# Substitutions in a minibinder against cytochrome c-550-like protein

The target was cytochrome c-550-like protein from Synechococcus sp.

Target sequence: RIDPYVSHYLRTTEPIELPWDAEGHMLTFTPEQLTDGKNRFQSACLNCHVGGSTLPAPNISLSLKDLRGATPPRDTIQALVEYQRDPRSYDGTEVSYGCRPVPPSWMDDEALRNLAAFILRAAQVAPGWGSNAIGGG

Starting binder: SSEEEEREELLRQLKEIRRRLREKVRNGEKTNPIIVRRLFRIIDKAEKYAKRGEVTEEVKFWTYQLMLVLMQ

The predicted pose of the binder on its target:
Amino acid sequence: RIDPYVSHYLRTTEPIELPWDAEGHMLTFTPEQLTDGKNRFQSACLNCHVGGSTLPAPNISLSLKDLRGATPPRDTIQALVEYQRDPRSYDGTEVSYGCRPVPPSWMDDEALRNLAAFILRAAQVAPGWGSNAIGGG
Amino acid sequence: SSEEEEREELLRQLKEIRRRLREKVRNGEKTNPIIVRRLFRIIDKAEKYAKRGEVTEEVKFWTYQLMLVLMQ
Repeated sequence: RIDPYVSHYLRTTEPIELPWDAEGHMLTFTPEQLTDGKNRFQSACLNCHVGGSTLPAPNISLSLKDLRGATPPRDTIQALVEYQRDPRSYDGTEVSYGCRPVPPSWMDDEALRNLAAFILRAAQVAPGWGSNAIGGG
Repeated sequence: SSEEEEREELLRQLKEIRRRLREKVRNGEKTNPIIVRRLFRIIDKAEKYAKRGEVTEEVKFWTYQLMLVLMQ
């Protein structure tokens, strides 16, 4: 049975492919892996990132546009995993104080890939993810 | 109609979500005041869309996300 969040809002009822890197390599994620990522996002990220917003700092959301505009771009699984292991500012020049690093003892590589997959899939398809209409201002 | 039923349910959910946020503030829970202010604004915007009859997937998704933050 597929989690309704994943089937309805993430539009995922079969395995999907998401970009691993900017060079065309893809990873496959099942609805179950996206559900794991959703649950990890809910417990670790949601208080600051409801609806894909960034409540403490509204200028930069988790929208696909804002993920792509980062330095380095964060619209791939590899880039999101690297960010979460060692968070950097949007322009890439400094350690970010706004997000906690996620060490392997907290989430192993598989778990962190599932979290990244949820973020990226939500940014691609979830209705209103990172939207200014509700989340801005 | 089923759309009107969805609107009424969204409004009921948003009312409860706002009540829970007020309780957290009243009980002195230490939460970033910027986050609290923005949560109230998000609740207000979602409610405004729902009251105008704009029961879109975006409004439903954001209401569901707010429920995960405040009712669990």

All structures and outcomes here were predicted rather than measured, so real binding may differ.

## Step 1: W62->F

Binder W62, on helix 3, lay against target V50, G51, I134 and G135 and hydrogen-bonded to the backbone of G128. With phenylalanine there, predicted affinity fell sharply, so the starting design remained the parent, meaning the best design so far.

F62 kept the packing partners but could not form the hydrogen bond. On helix 2, binder I35 and L39 also lost touch with target L55, suggesting that the disturbance spread beyond the substituted site.

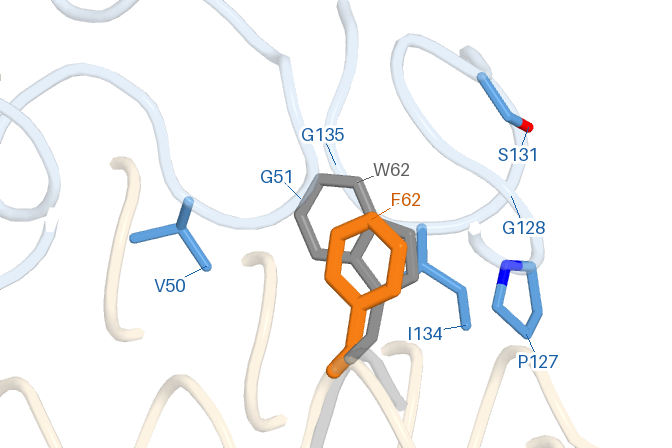
W62->F near target V50, G51, G128 and I134, with the old side chain in gray, the new one in orange and target residues in blue. Only one of the repeated predictions is pictured each time, with dashes for its possible hydrogen bonds; the discussion ignores those that don't recur across predictions.

## Step 2: V69->T

Near the end of helix 3, binder V69 touched target L46 and V50. Threonine, similar in shape but polar, came out about level in the prediction and was not kept.

T69 retained L46 and lost V50, while binder K30 and R38 gained hydrogen bonds elsewhere. Those gains may have offset a small loss of hydrophobic contact.

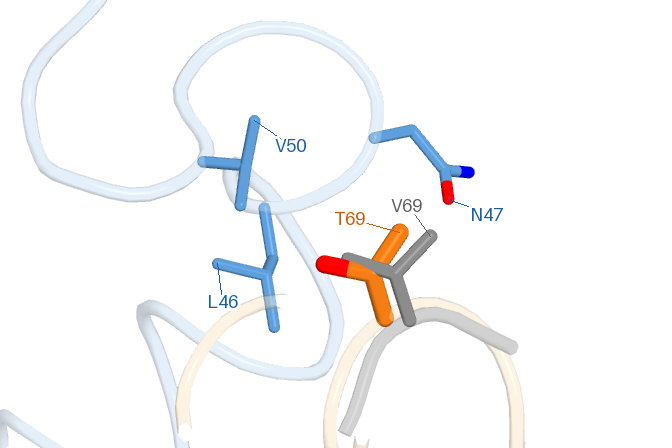
V69->T beside target L46, N47 and V50.

## Step 3: W62->I

Isoleucine replaced binder W62, whose ring bridged the target loops carrying V50 and I134. Predicted affinity was essentially unchanged, and the parent stayed.

I62 still reached target V50 and I134 but gave up G51, G135 and the G128 hydrogen bond. That bond was evidently dispensable in this parent, so its loss alone could not explain the phenylalanine result.

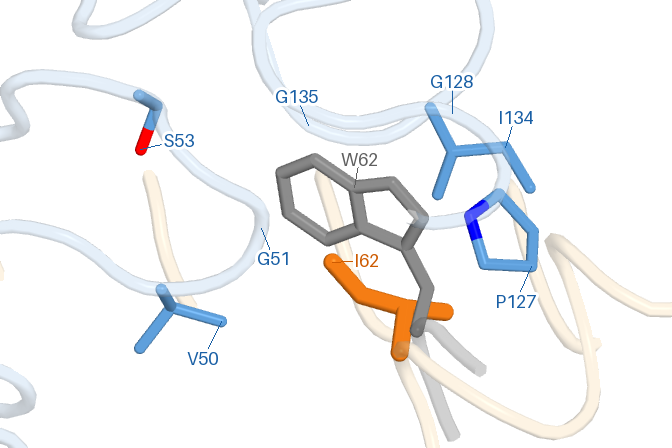
W62->I among target V50, G51, G128, I134 and G135.

## Step 4: E58->Q

Binder E58, on helix 3, rested against target G128 and I134 and hydrogen-bonded to S131. Its neutral counterpart, glutamine, was comparable by the score and was not adopted.

Q58 preserved all of these interactions. An amide can hydrogen-bond to serine just as a carboxylate can, so the negative charge probably contributed little.

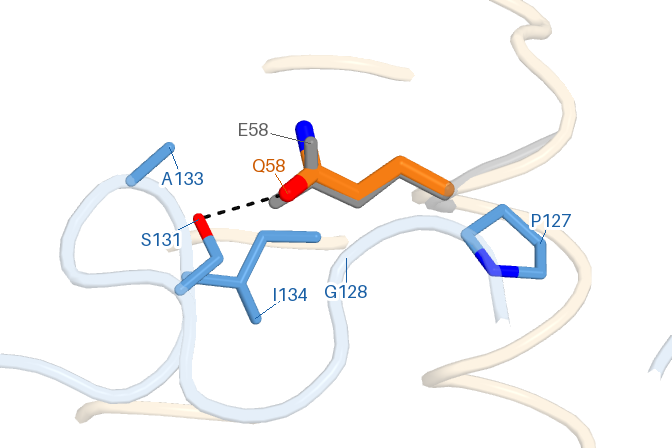
E58->Q with target G128, S131 and I134.

## Step 5: L68->V

On helix 3, binder L68 contacted target Y5, Q42 and L46. Shortening it to valine was predicted to impair binding, and leucine stayed.

V68 held on to Q42 and L46 but no longer reached Y5. The shorter reach was a likely cause, and valine's lower preference for helices may have added to the cost.

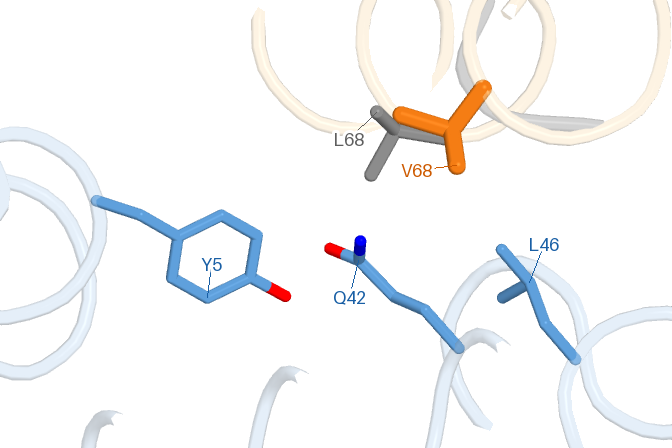
L68->V facing target Y5, Q42 and L46.

## Step 6: W62->H

Binder W62, nestled among target V50, G51, I134 and G135, became the smaller, more polar histidine. The prediction showed little difference, leaving the parent in place.

H62 touched only G51 and I134 and made no bond to G128. Binder I42 picked up target V50, which may have partly compensated for the smaller ring.

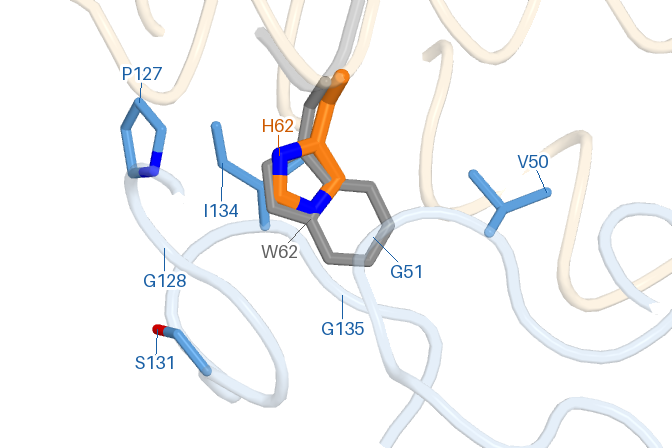
W62->H near target V50, G51, G128 and I134.

## Step 7: K45->H

From helix 2, binder K45 leaned on target I134 and hydrogen-bonded to the backbone of G136. The histidine variant came out behind in the prediction and was dropped.

H45 still touched I134 and bonded to its backbone instead of that of G136. Along the same helix, binder R38, L39 and I42 lost target P58, L55 and I134, respectively. Lysine's long, flexible chain may have engaged the target's tail with less disruption to its neighbors.

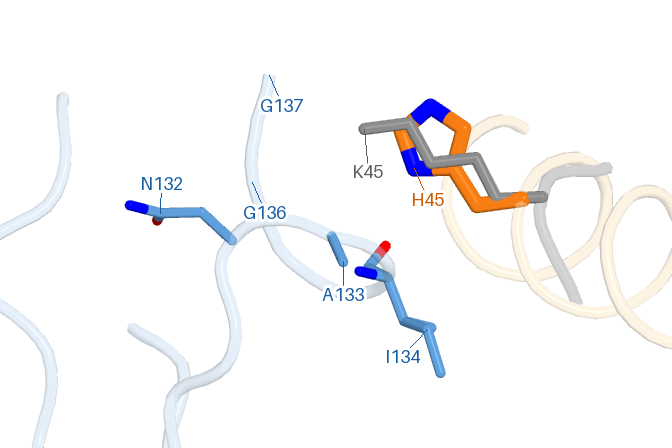
K45->H alongside target A133, I134, G136 and G137.

## Step 8: W62->Y

Tyrosine took the place of binder W62, which donated a hydrogen bond to target G128 while covering V50 and I134. Predicted affinity held roughly steady, and tryptophan was retained.

Y62 kept the old packing and bonded to the backbones of target G51 and G128. However, binder Q65 lost its bond to target Y5 and binder V69 lost target V50, so gains and losses plausibly canceled.

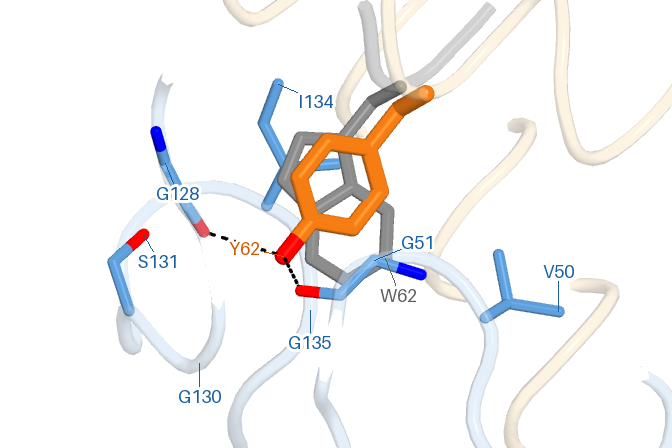
W62->Y with target V50, G51, G128, I134 and G135.

## Step 9: Y49->R

Binder Y49, on helix 2, touched only target I134. Arginine was about equal by the score and was not carried forward.

R49 also lay against I134. Its aliphatic stem could probably supply this modest contact, making an aromatic ring unnecessary.

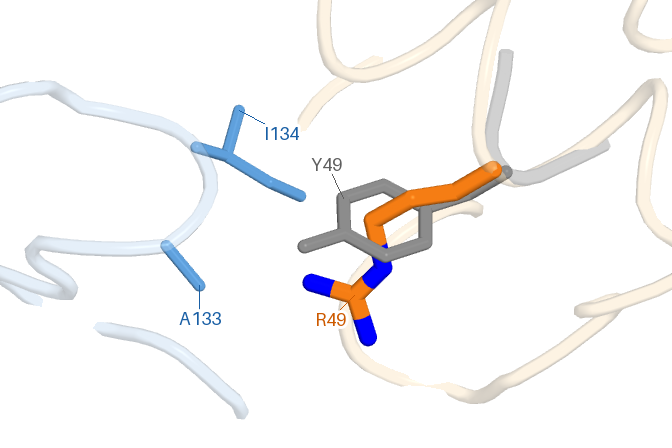
Y49->R next to target A133 and I134.

## Step 10: I42->M

Binder I42, on helix 2, sat against target I134 and G135. With methionine, predicted affinity rose, and this variant became the parent.

M42 kept those partners and extended to target V50 and L55, while binder R38 gained bonds to the backbones of target P56 and G135. The longer, unbranched side chain likely helped by linking hydrophobic patches on separate target loops.

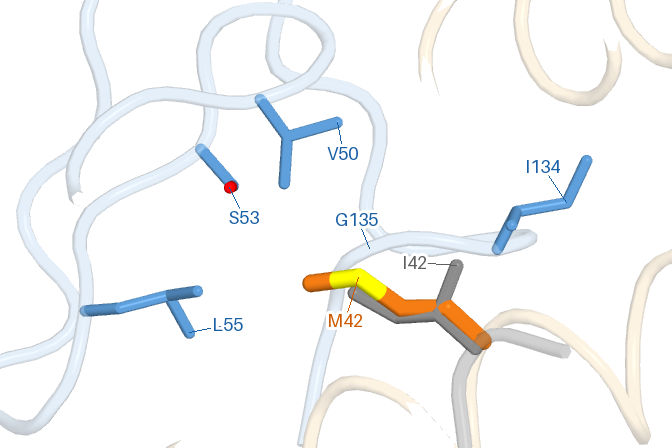
I42->M among target V50, L55, I134 and G135.

## Step 11: W62->Y

In the M42 parent, binder W62 contacted target V50, G51, G128, I134 and G135. Changing it to tyrosine gave a design that was inferior by the score, so the parent stood.

Y62 again bonded to the G51 and G128 backbones, but binder Q65 now lost its packing against target Y5 as well as its hydrogen bond. That fuller separation may explain why a previously neutral substitution carried a cost.

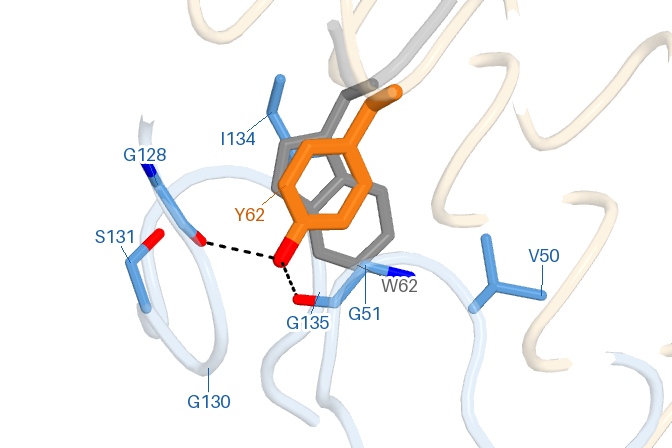
W62->Y beside target V50, G51, G128 and I134.

## Step 12: Q65->D

Binder Q65, on helix 3, hydrogen-bonded to target Y5 and touched Y5 and G51. Aspartate was predicted to improve binding and joined M42 in the parent.

D65 kept the Y5 interactions, touched V50 and added a hydrogen bond to the G51 backbone. Neighboring binder L66 also met target V50. A short carboxylate is well suited to accepting a bond from a backbone amide, and it may have let the helix settle closer to this loop.

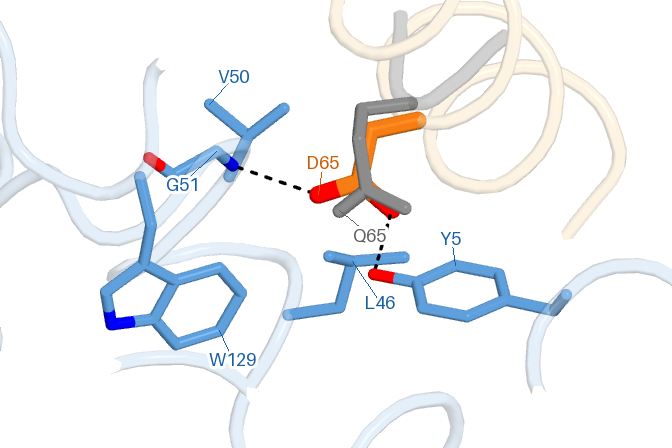
Q65->D with target Y5, V50 and G51.

## Step 13: M42->I

Binder M42, which spanned target V50, L55, I134 and G135, was returned to isoleucine. The reversion came out roughly even in the prediction, and methionine stayed.

I42 reached only I134 and G135, as it had originally. With binder D65 and L66 now covering target V50, methionine's extra reach may have become partly redundant.

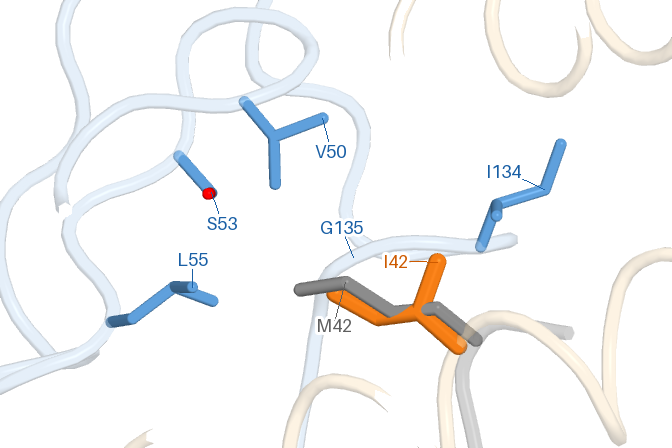
M42->I near target V50, L55, I134 and G135.

## Step 14: W62->Y

With M42 and D65 in the binder, tyrosine replaced W62, still seated between target V50 and I134 and bonded to G128. Predicted affinity barely moved, and the parent was unchanged.

Y62 bonded to the G51 and G128 backbones but lost V50, perhaps an even trade. Binder D65 kept its hold on target Y5, consistent with the idea that losing Y5 had mattered in step 11.

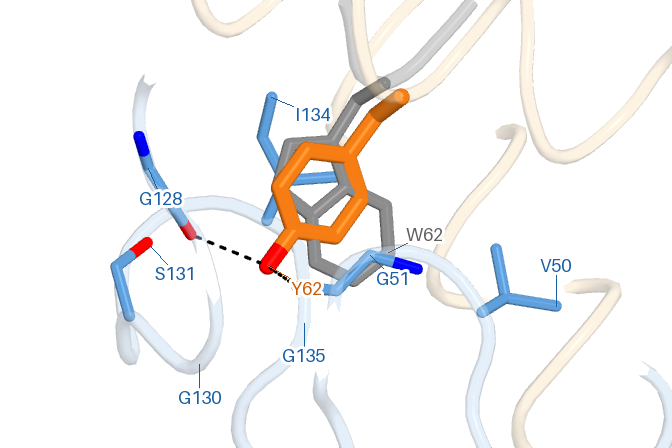
W62->Y amid target V50, G51, G128, I134 and G135.

## Step 15: V69->L

Binder V69, in contact with target L46 and V50, was lengthened to leucine. The variant came out slightly ahead in the prediction and became the parent, with M42 and D65 retained.

L69 kept those partners and added target N47, although binder Q72 lost a bond to target Q42. Leucine's longer reach and good fit in helices could account for the small gain.

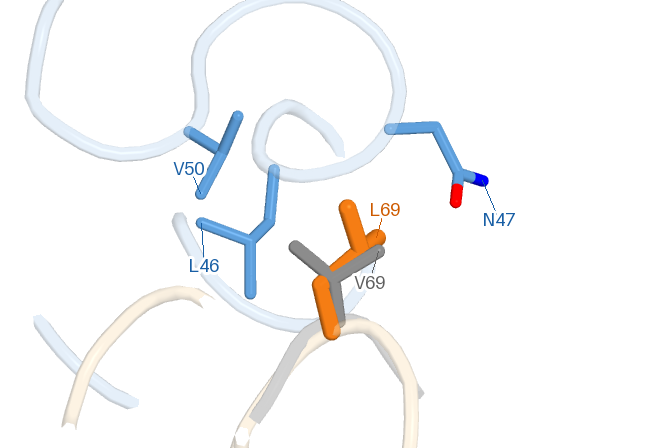
V69->L facing target L46, N47 and V50.

## Step 16: W62->I

In the L69 parent, isoleucine replaced binder W62, which contacted target V50, G51, G128, I134 and G135. The result was far inferior by the score and was discarded.

The binder could not be placed reliably on the target, so there were no trustworthy contacts to explain the result. The contrast with step 3 suggested that this parent depended more heavily on the large ring.

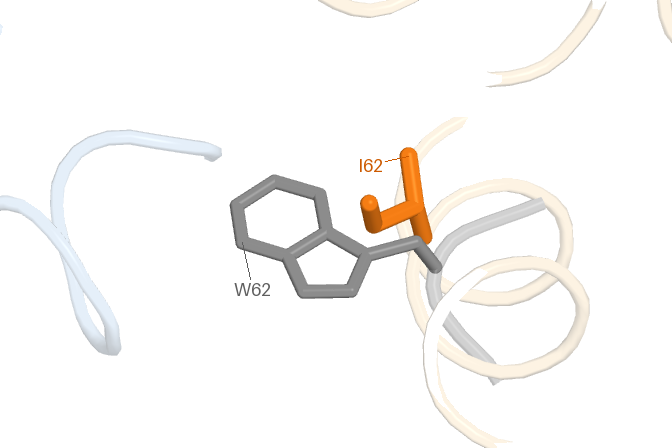
W62->I, with the parent binder superimposed on the new pose.

## Step 17: R38->E

Binder R38, on helix 2, lay along target L55 and P58 and bonded to the backbones of P56 and G135. Reversing its charge with glutamate left predicted affinity about the same, and arginine stayed.

E38 kept only L55. Binder R41 formed bonds to the backbones of target G135 and G136, and binder K45 to that of target N132, so nearby basic residues apparently made up the difference.

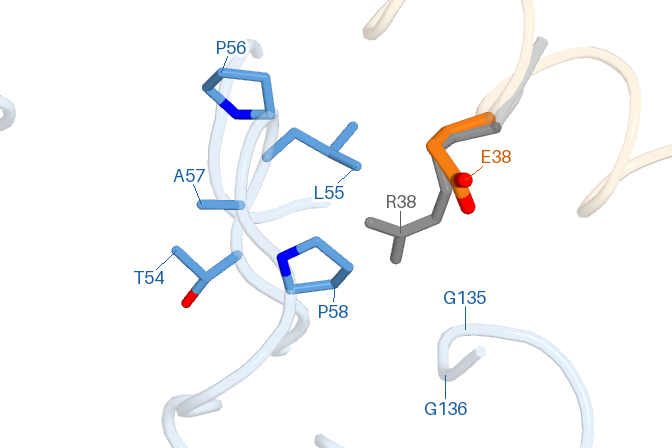
R38->E alongside target L55, P56, P58 and G135.

## Step 18: W62->L

Leucine replaced binder W62, which joined the target's V50 loop to I134 and G135 and bonded to G128. This variant was predicted to bind more weakly and was not kept.

L62 touched only target I134, and binder R38, M42 and K45 each lost an interaction with the target's tail. Hydrophobicity without a broad ring seemed insufficient to bridge the loops in this parent.

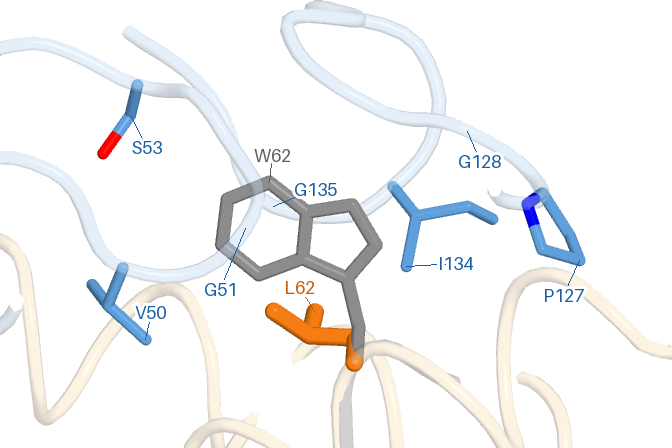
W62->L among target V50, G51, G128, I134 and G135.

## The design with I42->M, Q65->D and V69->L

The best design overall was the parent from step 15. It was far superior to the start by the score, and its interface was predicted with confidence.

Final binder: SSEEEEREELLRQLKEIRRRLREKVRNGEKTNPIIVRRLFRMIDKAEKYAKRGEVTEEVKFWTYDLMLLLMQ

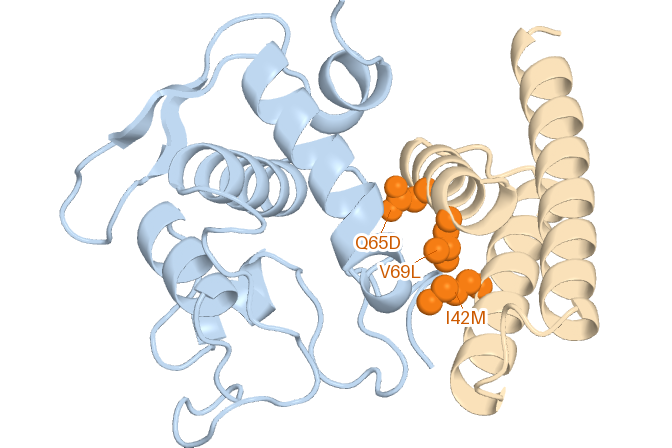
The whole final complex, with the target in pale blue, the binder in pale orange and the side chains from I42->M, Q65->D and V69->L as orange spheres.

## What this target wants from a binder

The predictions favored a binder that covered the target's hydrophobic V50, L55 and I134 while hydrogen-bonding to nearby glycine backbones. Tryptophan at binder position 62 was the most dependable bridge between these loops. Tyrosine matched it in some parents, but no replacement surpassed it.

Elsewhere on helix 3, the predictions favored a short acceptor, aspartate, at 65 for target Y5 and G51, leucine over valine at 68, and, slightly, leucine at 69. Binder F61 sat among target Y5, Y9, P127 and W129, but its importance was untested.

On helix 2, they favored flexible lysine over histidine at 45 and long, hydrophobic methionine at 42, although methionine's advantage faded once D65 was present. Binder positions 38, 49 and 58 tolerated the charge changes tried.

The substitutions to avoid, by these predictions, were L68->V, K45->H and smaller, purely hydrophobic residues at 62. Tolerance also needed rechecking as the binder changed: W62->I was neutral in the starting design but was predicted to impair binding severely in the final one.